# A helical minibinder against a Legionella YchJ-like protein

The surface this binder covers spans helices and neighbouring strands of a YchJ-like middle NTF2-like domain-containing protein from Legionella. It mixes nonpolar side chains, exposed backbone and charged groups, many of them lysines. The binder has 74 residues and meets it mainly with its second and third helices and the loop between them.

Target sequence: MKSCPCGSPSDYEHCCAPYHKNIKKAENPETLMRSRYSAYYFANMDYIERTMKGKALVGFDKEAMQKRAQHVCWLNLQVLSAETPQPKKGYVEFVAKYMEADKIKSIHEISEFACIDDAWFYIDGKHSQQIKQKKEEKINRNQPCPCGSQRKYKNCHAKNRI

Starting binder sequence: VSAAERRARRRRLRRIVRRYRRAARLENTAASNRAMLRAISELRLHGMFEGDEDGLAYRYFKLFRDQFIERNAQ

This is the structural model for those sequences.
Amino acid sequence: MKSCPCGSPSDYEHCCAPYHKNIKKAENPETLMRSRYSAYYFANMDYIERTMKGKALVGFDKEAMQKRAQHVCWLNLQVLSAETPQPKKGYVEFVAKYMEADKIKSIHEISEFACIDDAWFYIDGKHSQQIKQKKEEKINRNQPCPCGSQRKYKNCHAKNRI
Amino acid sequence: VSAAERRARRRRLRRIVRRYRRAARLENTAASNRAMLRAISELRLHGMFEGDEDGLAYRYFKLFRDQFIERNAQ
């Protein structure tokens, strides 16, 4: 079986699917963050929307994000740390890599989470260092596709560009 | 990215910033707030998924989001 996109050793059906199906609530900020990453991977923007509160919702456009998701291929998630310094507040630091427009790009973020009515929500990603630490890498048409298929990029994900 | 693409991205960013600032100078109404939110949404998409190489769109996004929240606080 394939591992869950979030990088956990379990498959999707035993890892993130129960959260996406509303069978379970995420127990902590790291679990929520991993389930939201898998939701981006599957373009499940309803889950993204319902797991946000506060500042995160300002300027969120679900339909635009859904359309954008058609042009993004998520490659990897690395969780670097997860902290709950207070009972109802948590932080997760992560790096996520994706392909878009013939480039490998990455996000390095420290995300803020809050527990509201016994449920965890994404609130904000405020640390400015996150934006400037990664450079885009151009994908050569003849290199192996970053998705891991072992096919040349031109014969794999380059076909799905725009 | 080509130089032409960088110039186009900069023009798009300037247009969005101007639209936000124009709406923010207006009276605090549902219409002006909708225009501000639309601009914030465009900056978010540009910064989050569209290869914001210098982080500039993301910095405007956070600035305008915080201003919008403050404008509409009690």
């Amino acid at each position: 079986m394939k591992s869950c996109p979030c990088g956990s050793p379990s498959d999707y059906e035993h890892c993130c699917a129960p959260y996406h199906k509303n069978i379970k609530k995420a127990e902590n900020p790291e679990t929520l963050m991993r389930s939201r990453y898998s939701a981006y991977y599957f373009a499940n923007m309803d889950y993204i929307e319902r797991t946000m509160k506060g500042k995160a919702l300002v300027g969120f456009d679900k339909e635009a994000m859904q359309k954008r998701a058609q042009h993004v291929c998520w490659l990897n998630l690395q969780v670097l740390s997860a902290e709950t310094p207070q009972p109802k507040k948590g932080y997760v630091e992560f790096v996520a890599k994706y392909m878009e427009a013939d480039k490998i790009k990455s996000i390095h973020e420290i995300s803020e989470f809050a527990c509201i009515d016994d449920a965890w929500f994404y609130i904000d990603g405020k640390h400015s260092q996150q934006i400037k630490q990664k450079k885009e890498e151009k994908i050569n048409r003849n290199q192996p596709c970053p998705c891991g298929s072992q096919r040349k990029y031109k014969n794999c994900h380059a076909k799905n560009r725009i | 990215v080509s130089a032409a693409e960088r110039r186009a991205r900069r023009r798009r960013l300037r247009r969005i910033v101007r639209r936000y600032r124009r709406a923010a100078r207006l009276e605090n109404t549902a219409a002006s707030n909708r225009a501000m939110l639309r601009a914030i949404s465009e900056l978010r998409l540009h910064g989050m998924f569209e290869g914001d190489e210098d982080g500039l769109a993301y910095r405007y996004f956070k600035l305008f989001r915080d201003q919008f929240i403050e404008r509409n606080a009690q």

All the structures and binding effects described here are predicted by computation, and none has been measured in a laboratory. Each mutant is made from the running best, initially the starting design, and compared with it.

## D66E

Binder D66, in helix 3, forms a salt bridge with target K55. With glutamate here, predicted affinity is much lower, and the mutant cannot be placed reliably on the target. Since the charge is unchanged, the extra methylene may spoil the geometry of the pair.

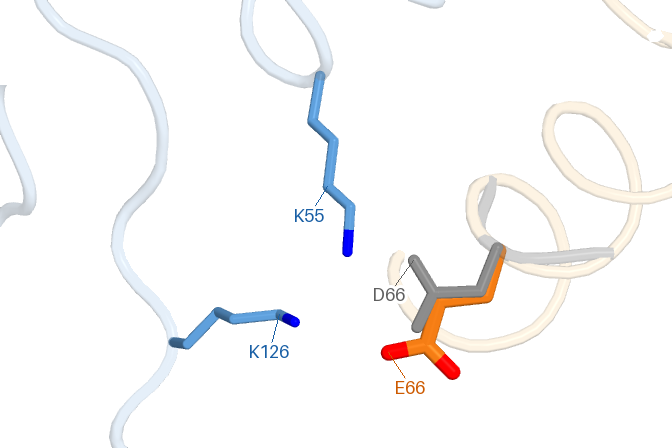
D66E beside target K55 and K126, with the old side chain gray, the new one orange and target residues blue. The close-ups each come from a single predicted structure, whose polar contacts are dashed; the text follows the consensus of the predictions, so the two can differ.

## Y58F

This mutation removes the hydroxyl from binder Y58, a helix 3 residue that hydrogen-bonds to the backbone of target G125. It is predicted to diminish binding, and the bound arrangement becomes uncertain. The ring survives, so the lost hydrogen bond is the likely cost.

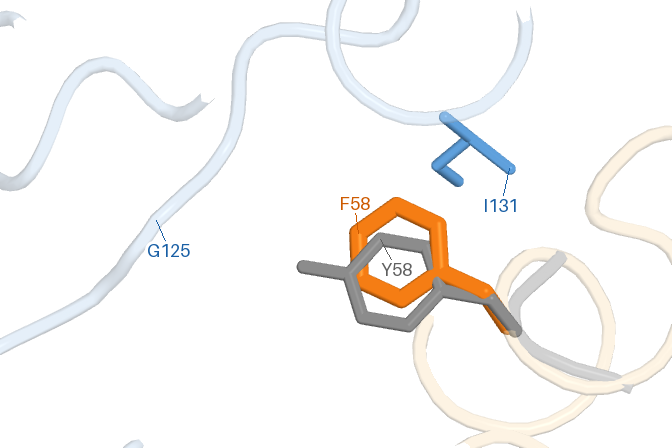
Y58F with target G125 and I131.

## F49I

In helix 2, binder F49 nestles among target M65, R68, V72 and W74, and its backbone hydrogen-bonds to R68. The isoleucine mutant is expected to be a far weaker binder. No dependable complex emerges, but a shorter, branched side chain probably cannot fill the space the flat ring occupies.

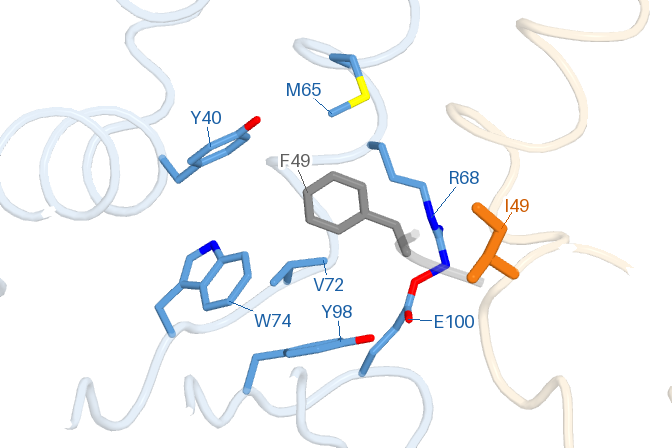
F49I among target residues including M65, R68, V72 and W74.

## R65N

Binder R65, in helix 3, lies against target K55 and V58 and forms a salt bridge with D124. Asparagine is strongly disfavored by the calculation, and its contacts cannot be assigned. It presumably lacks both the length for that packing and the charge for the bridge.

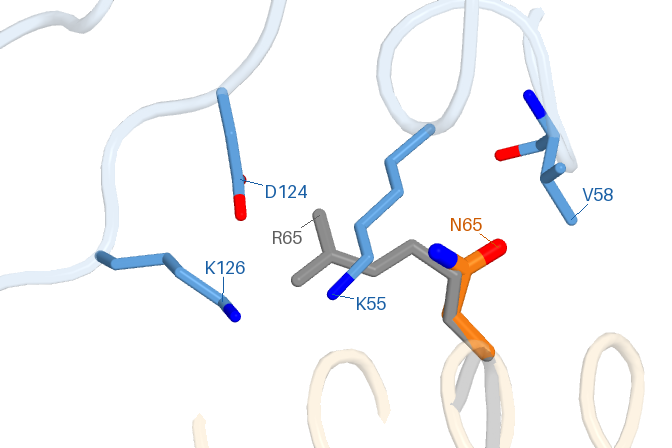
R65N with target K55, V58, D124 and K126.

## R59Y

Binder R59, also in helix 3, has no persistent contact with the target. On mutation to tyrosine, predicted affinity decreases sharply, and the binder's placement is unresolved. Direct contacts do not explain this result.

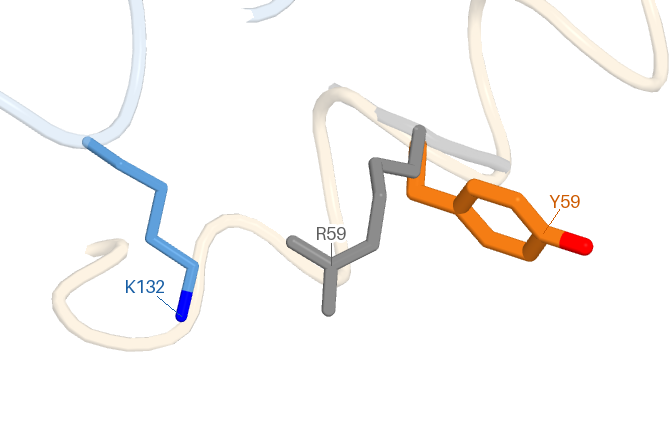
R59Y shown with target K132.

## E53Q

Binder E53 sits in the loop between helices 2 and 3, near the like charge of target E136. Neutralizing it to glutamine is predicted to diminish binding greatly, leaving no trustworthy model of the complex. Simple repulsion would suggest the opposite, so the glutamate may have another role, perhaps steadying the loop of this arginine-rich binder.

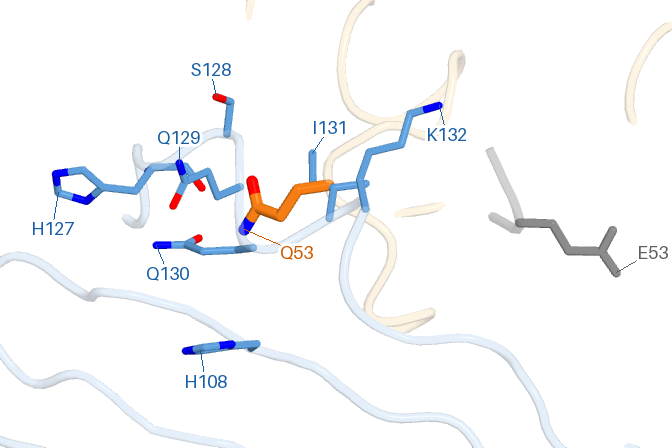
E53Q with target H108 and the stretch from H127 to K132.

## L45A

Binder L45, in helix 2, rests against target M65. Predicted affinity is lower with alanine. The mutant's position is uncertain, but a lone methyl group would plausibly leave a gap beside the methionine.

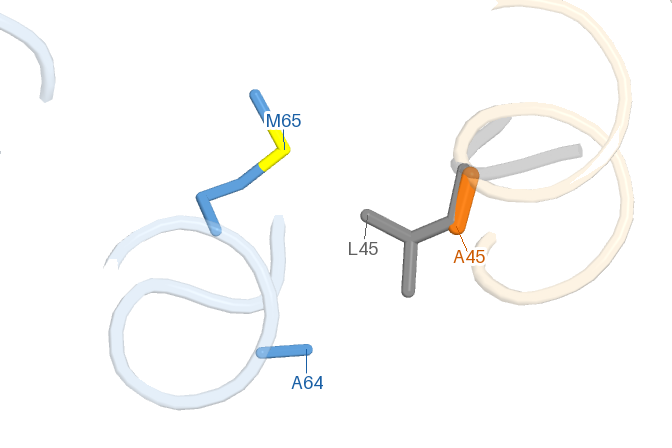
L45A beside target A64 and M65.

## Y58V

Valine now replaces binder Y58, the hydrogen-bond partner of the target G125 backbone. This mutant is expected to be a much weaker binder, and it finds no well-defined seat on the target. The penalty exceeds that of Y58F, suggesting that the ring matters as well as the hydroxyl, although valine's poor fit to helices could contribute.

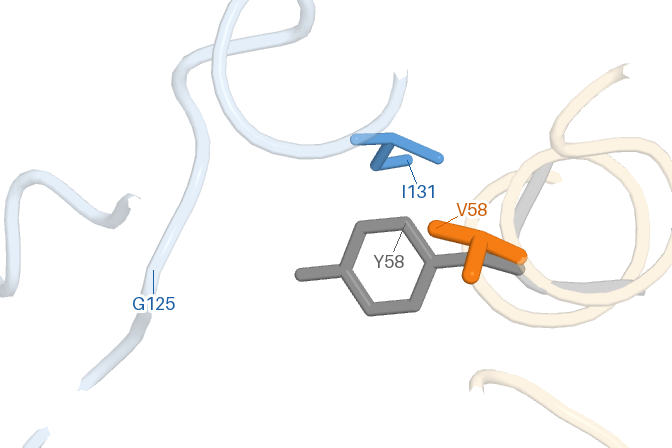
Y58V with target G125 and I131.

## R44L

Binder R44, in helix 2, hydrogen-bonds to the backbone of target A56 and leans on F60. With leucine, predicted affinity increases greatly, and this mutant replaces the starting design as the running best.

L44 only grazes target G59 and M65, so new contacts do not account for the gain. One reading is that holding a charged group against this largely nonpolar patch costs more in lost hydration than its hydrogen bond repays.

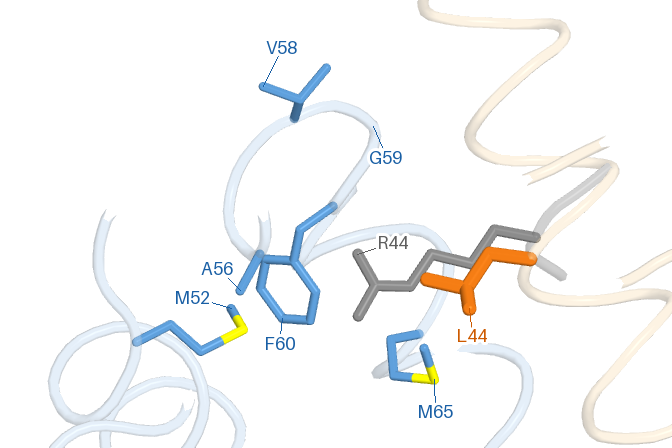
R44L with target M52, A56, V58, G59, F60 and M65.

## L37G

Binder L37, in helix 2, makes only light contact with target V58 and G59. Glycine here, on the R44L background, is heavily disfavored by the calculation. No reliable binding mode remains, possibly because glycine loosens the helix as well as removing nonpolar surface.

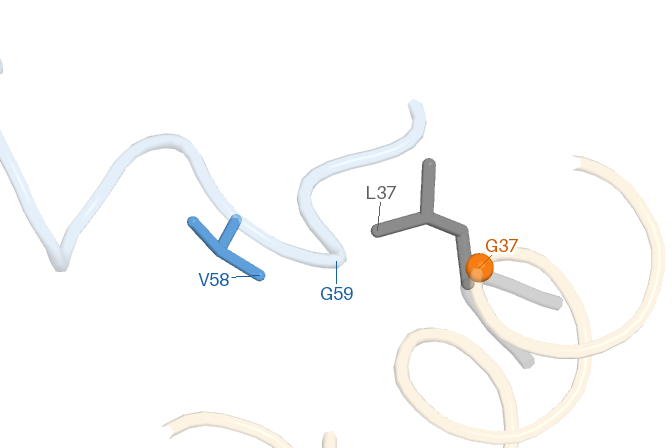
L37G beside target V58 and G59.

## L44M

Methionine replaces binder L44, which brushes target G59 and M65. Predicted affinity is essentially unchanged, so leucine stays. M44 reaches target F60, as arginine did, without a clear benefit. This fits the idea that being nonpolar matters more here than making that particular contact.

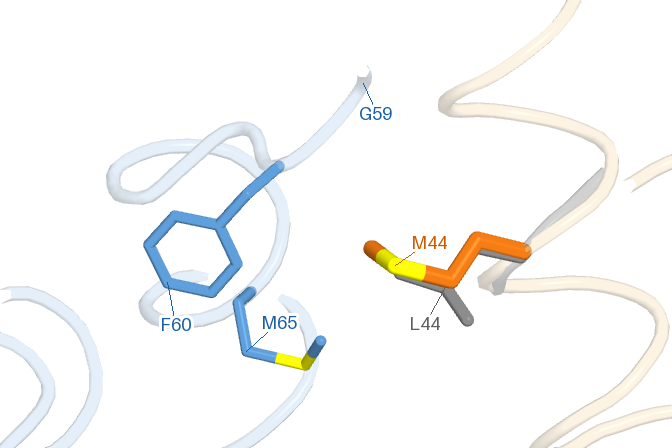
L44M with target G59, F60 and M65.

## I40S

In the running best, binder I40 of helix 2 lies over target G59. Serine makes predicted affinity far lower and leaves the complex poorly defined. A glycine in the target lets a neighbour approach its backbone closely, and small, polar serine probably cannot cover that spot as isoleucine does.

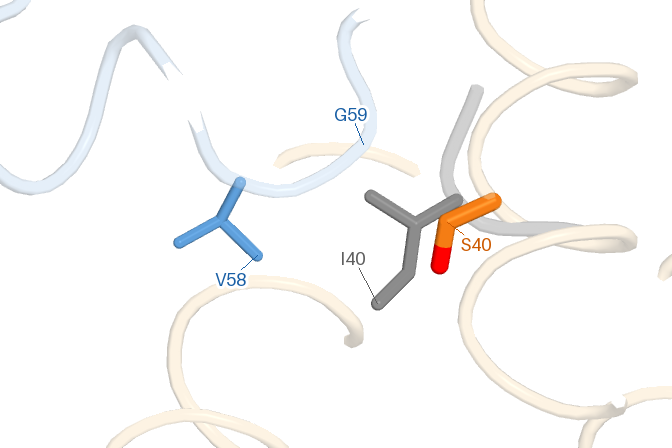
I40S beside target V58 and G59.

## F61Q

Binder F61, in helix 3, just reaches target V58. The calculation is about indifferent to glutamine here, and the mutation is not kept. Q61 makes the same glancing contact, while binder L37 and I40 settle against V58. Either the phenyl ring contributes little, or this extra packing offsets its loss.

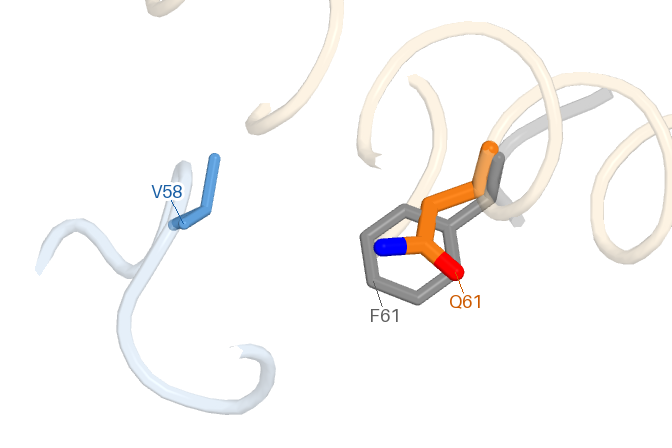
F61Q next to target V58.

## F61Y

The same binder F61, lightly touching target V58, now becomes tyrosine. This is predicted to boost binding, and F61Y joins R44L in the running best.

Y61 skims target K55 and A56 as well as V58, while binder M48 loses its packing against target I107. These contacts offer no firm explanation. As glutamine's polarity alone brings no gain, a ring with a polar tip may suit this partly exposed position.

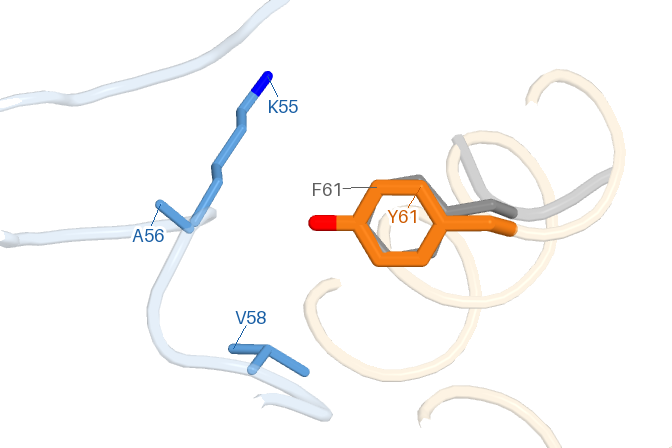
F61Y with target K55, A56 and V58.

## E50M

Binder E50, in the loop after helix 2, has marginal contacts with target R68, Y98, K105 and E136. Methionine is favored by the calculation and is carried forward with R44L and F61Y.

M50 lies along target R68, and its backbone hydrogen-bonds to K105. Its neighbours adjust too: binder L45 gains packing with target A64, binder F49 with target Y40, and the backbone of binder G51 bonds to target Y98. In exchange, F49 gives up its backbone hydrogen bonds to target R68 and K105 and its packing with Y98. Methionine probably suits the aliphatic stem of the arginine, though the benefit may also come from this local resettling.

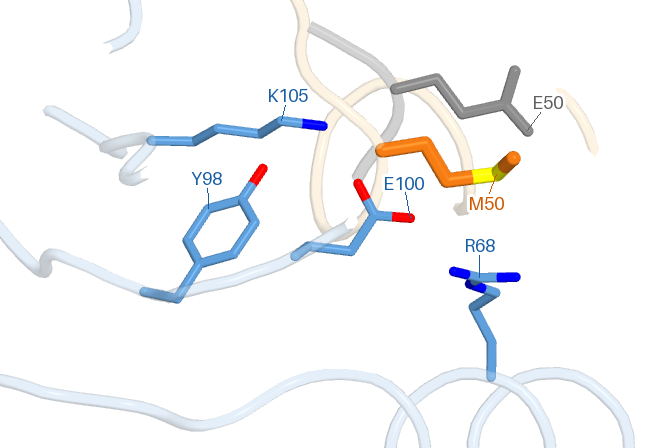
E50M with target R68, Y98, E100 and K105.

## K62R

Binder K62, in helix 3, now forms a salt bridge with target D124 and a hydrogen bond to the backbone of G125. Arginine leaves predicted affinity about the same, so lysine is retained. R62 keeps both interactions and adds packing against target K126, suggesting that either long, positive side chain can do the job.

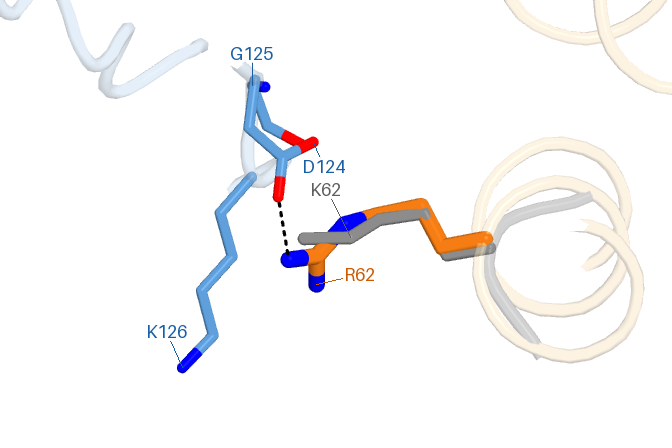
K62R with target D124, G125 and K126.

## The design with R44L, E50M and F61Y

The overall best carries these three mutations and is expected to be a much stronger binder than the starting design. Its interface is modelled with confidence.

Final binder sequence: VSAAERRARRRRLRRIVRRYRRAARLENTAASNRAMLRAISELLLHGMFMGDEDGLAYRYYKLFRDQFIERNAQ

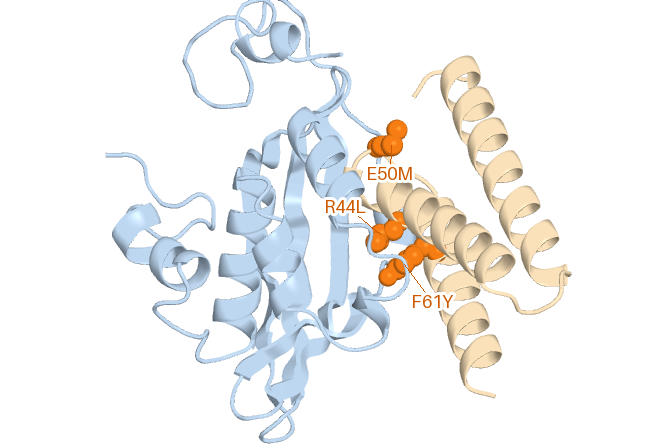
The whole final complex, with the target pale blue, the binder pale orange and the side chains changed by R44L, E50M and F61Y as orange spheres.

## What this target wants from a binder

Along binder helix 2, the predictions favor substantial nonpolar side chains. L37 and I40 face the target's V58 and G59 region, L45 covers target A64 and M65, and the aromatic F49 fits among target Y40, M65, R68, V72 and W74. At binder position 44, leucine and methionine serve about equally, and leucine is much preferred to arginine. In the following loop, methionine is favored over glutamate at position 50, against target R68.

Along helix 3, the predictions favor specific polar groups: tyrosine at 58 for the target G125 backbone, lysine or arginine at 62 and arginine at 65 for target D124, and aspartate at 66, which pairs with target K55 in the starting model. Tyrosine is the preferred residue of those tried at 61.

The calculations argue against shrinking the nonpolar side chains at binder positions 37, 40, 45 and 49, removing the hydroxyl or ring at 58, putting short, neutral asparagine at 65, or lengthening the acid at 66. They also favor keeping binder E53 and R59 over the replacements tried, even though their contacts give little sign of why.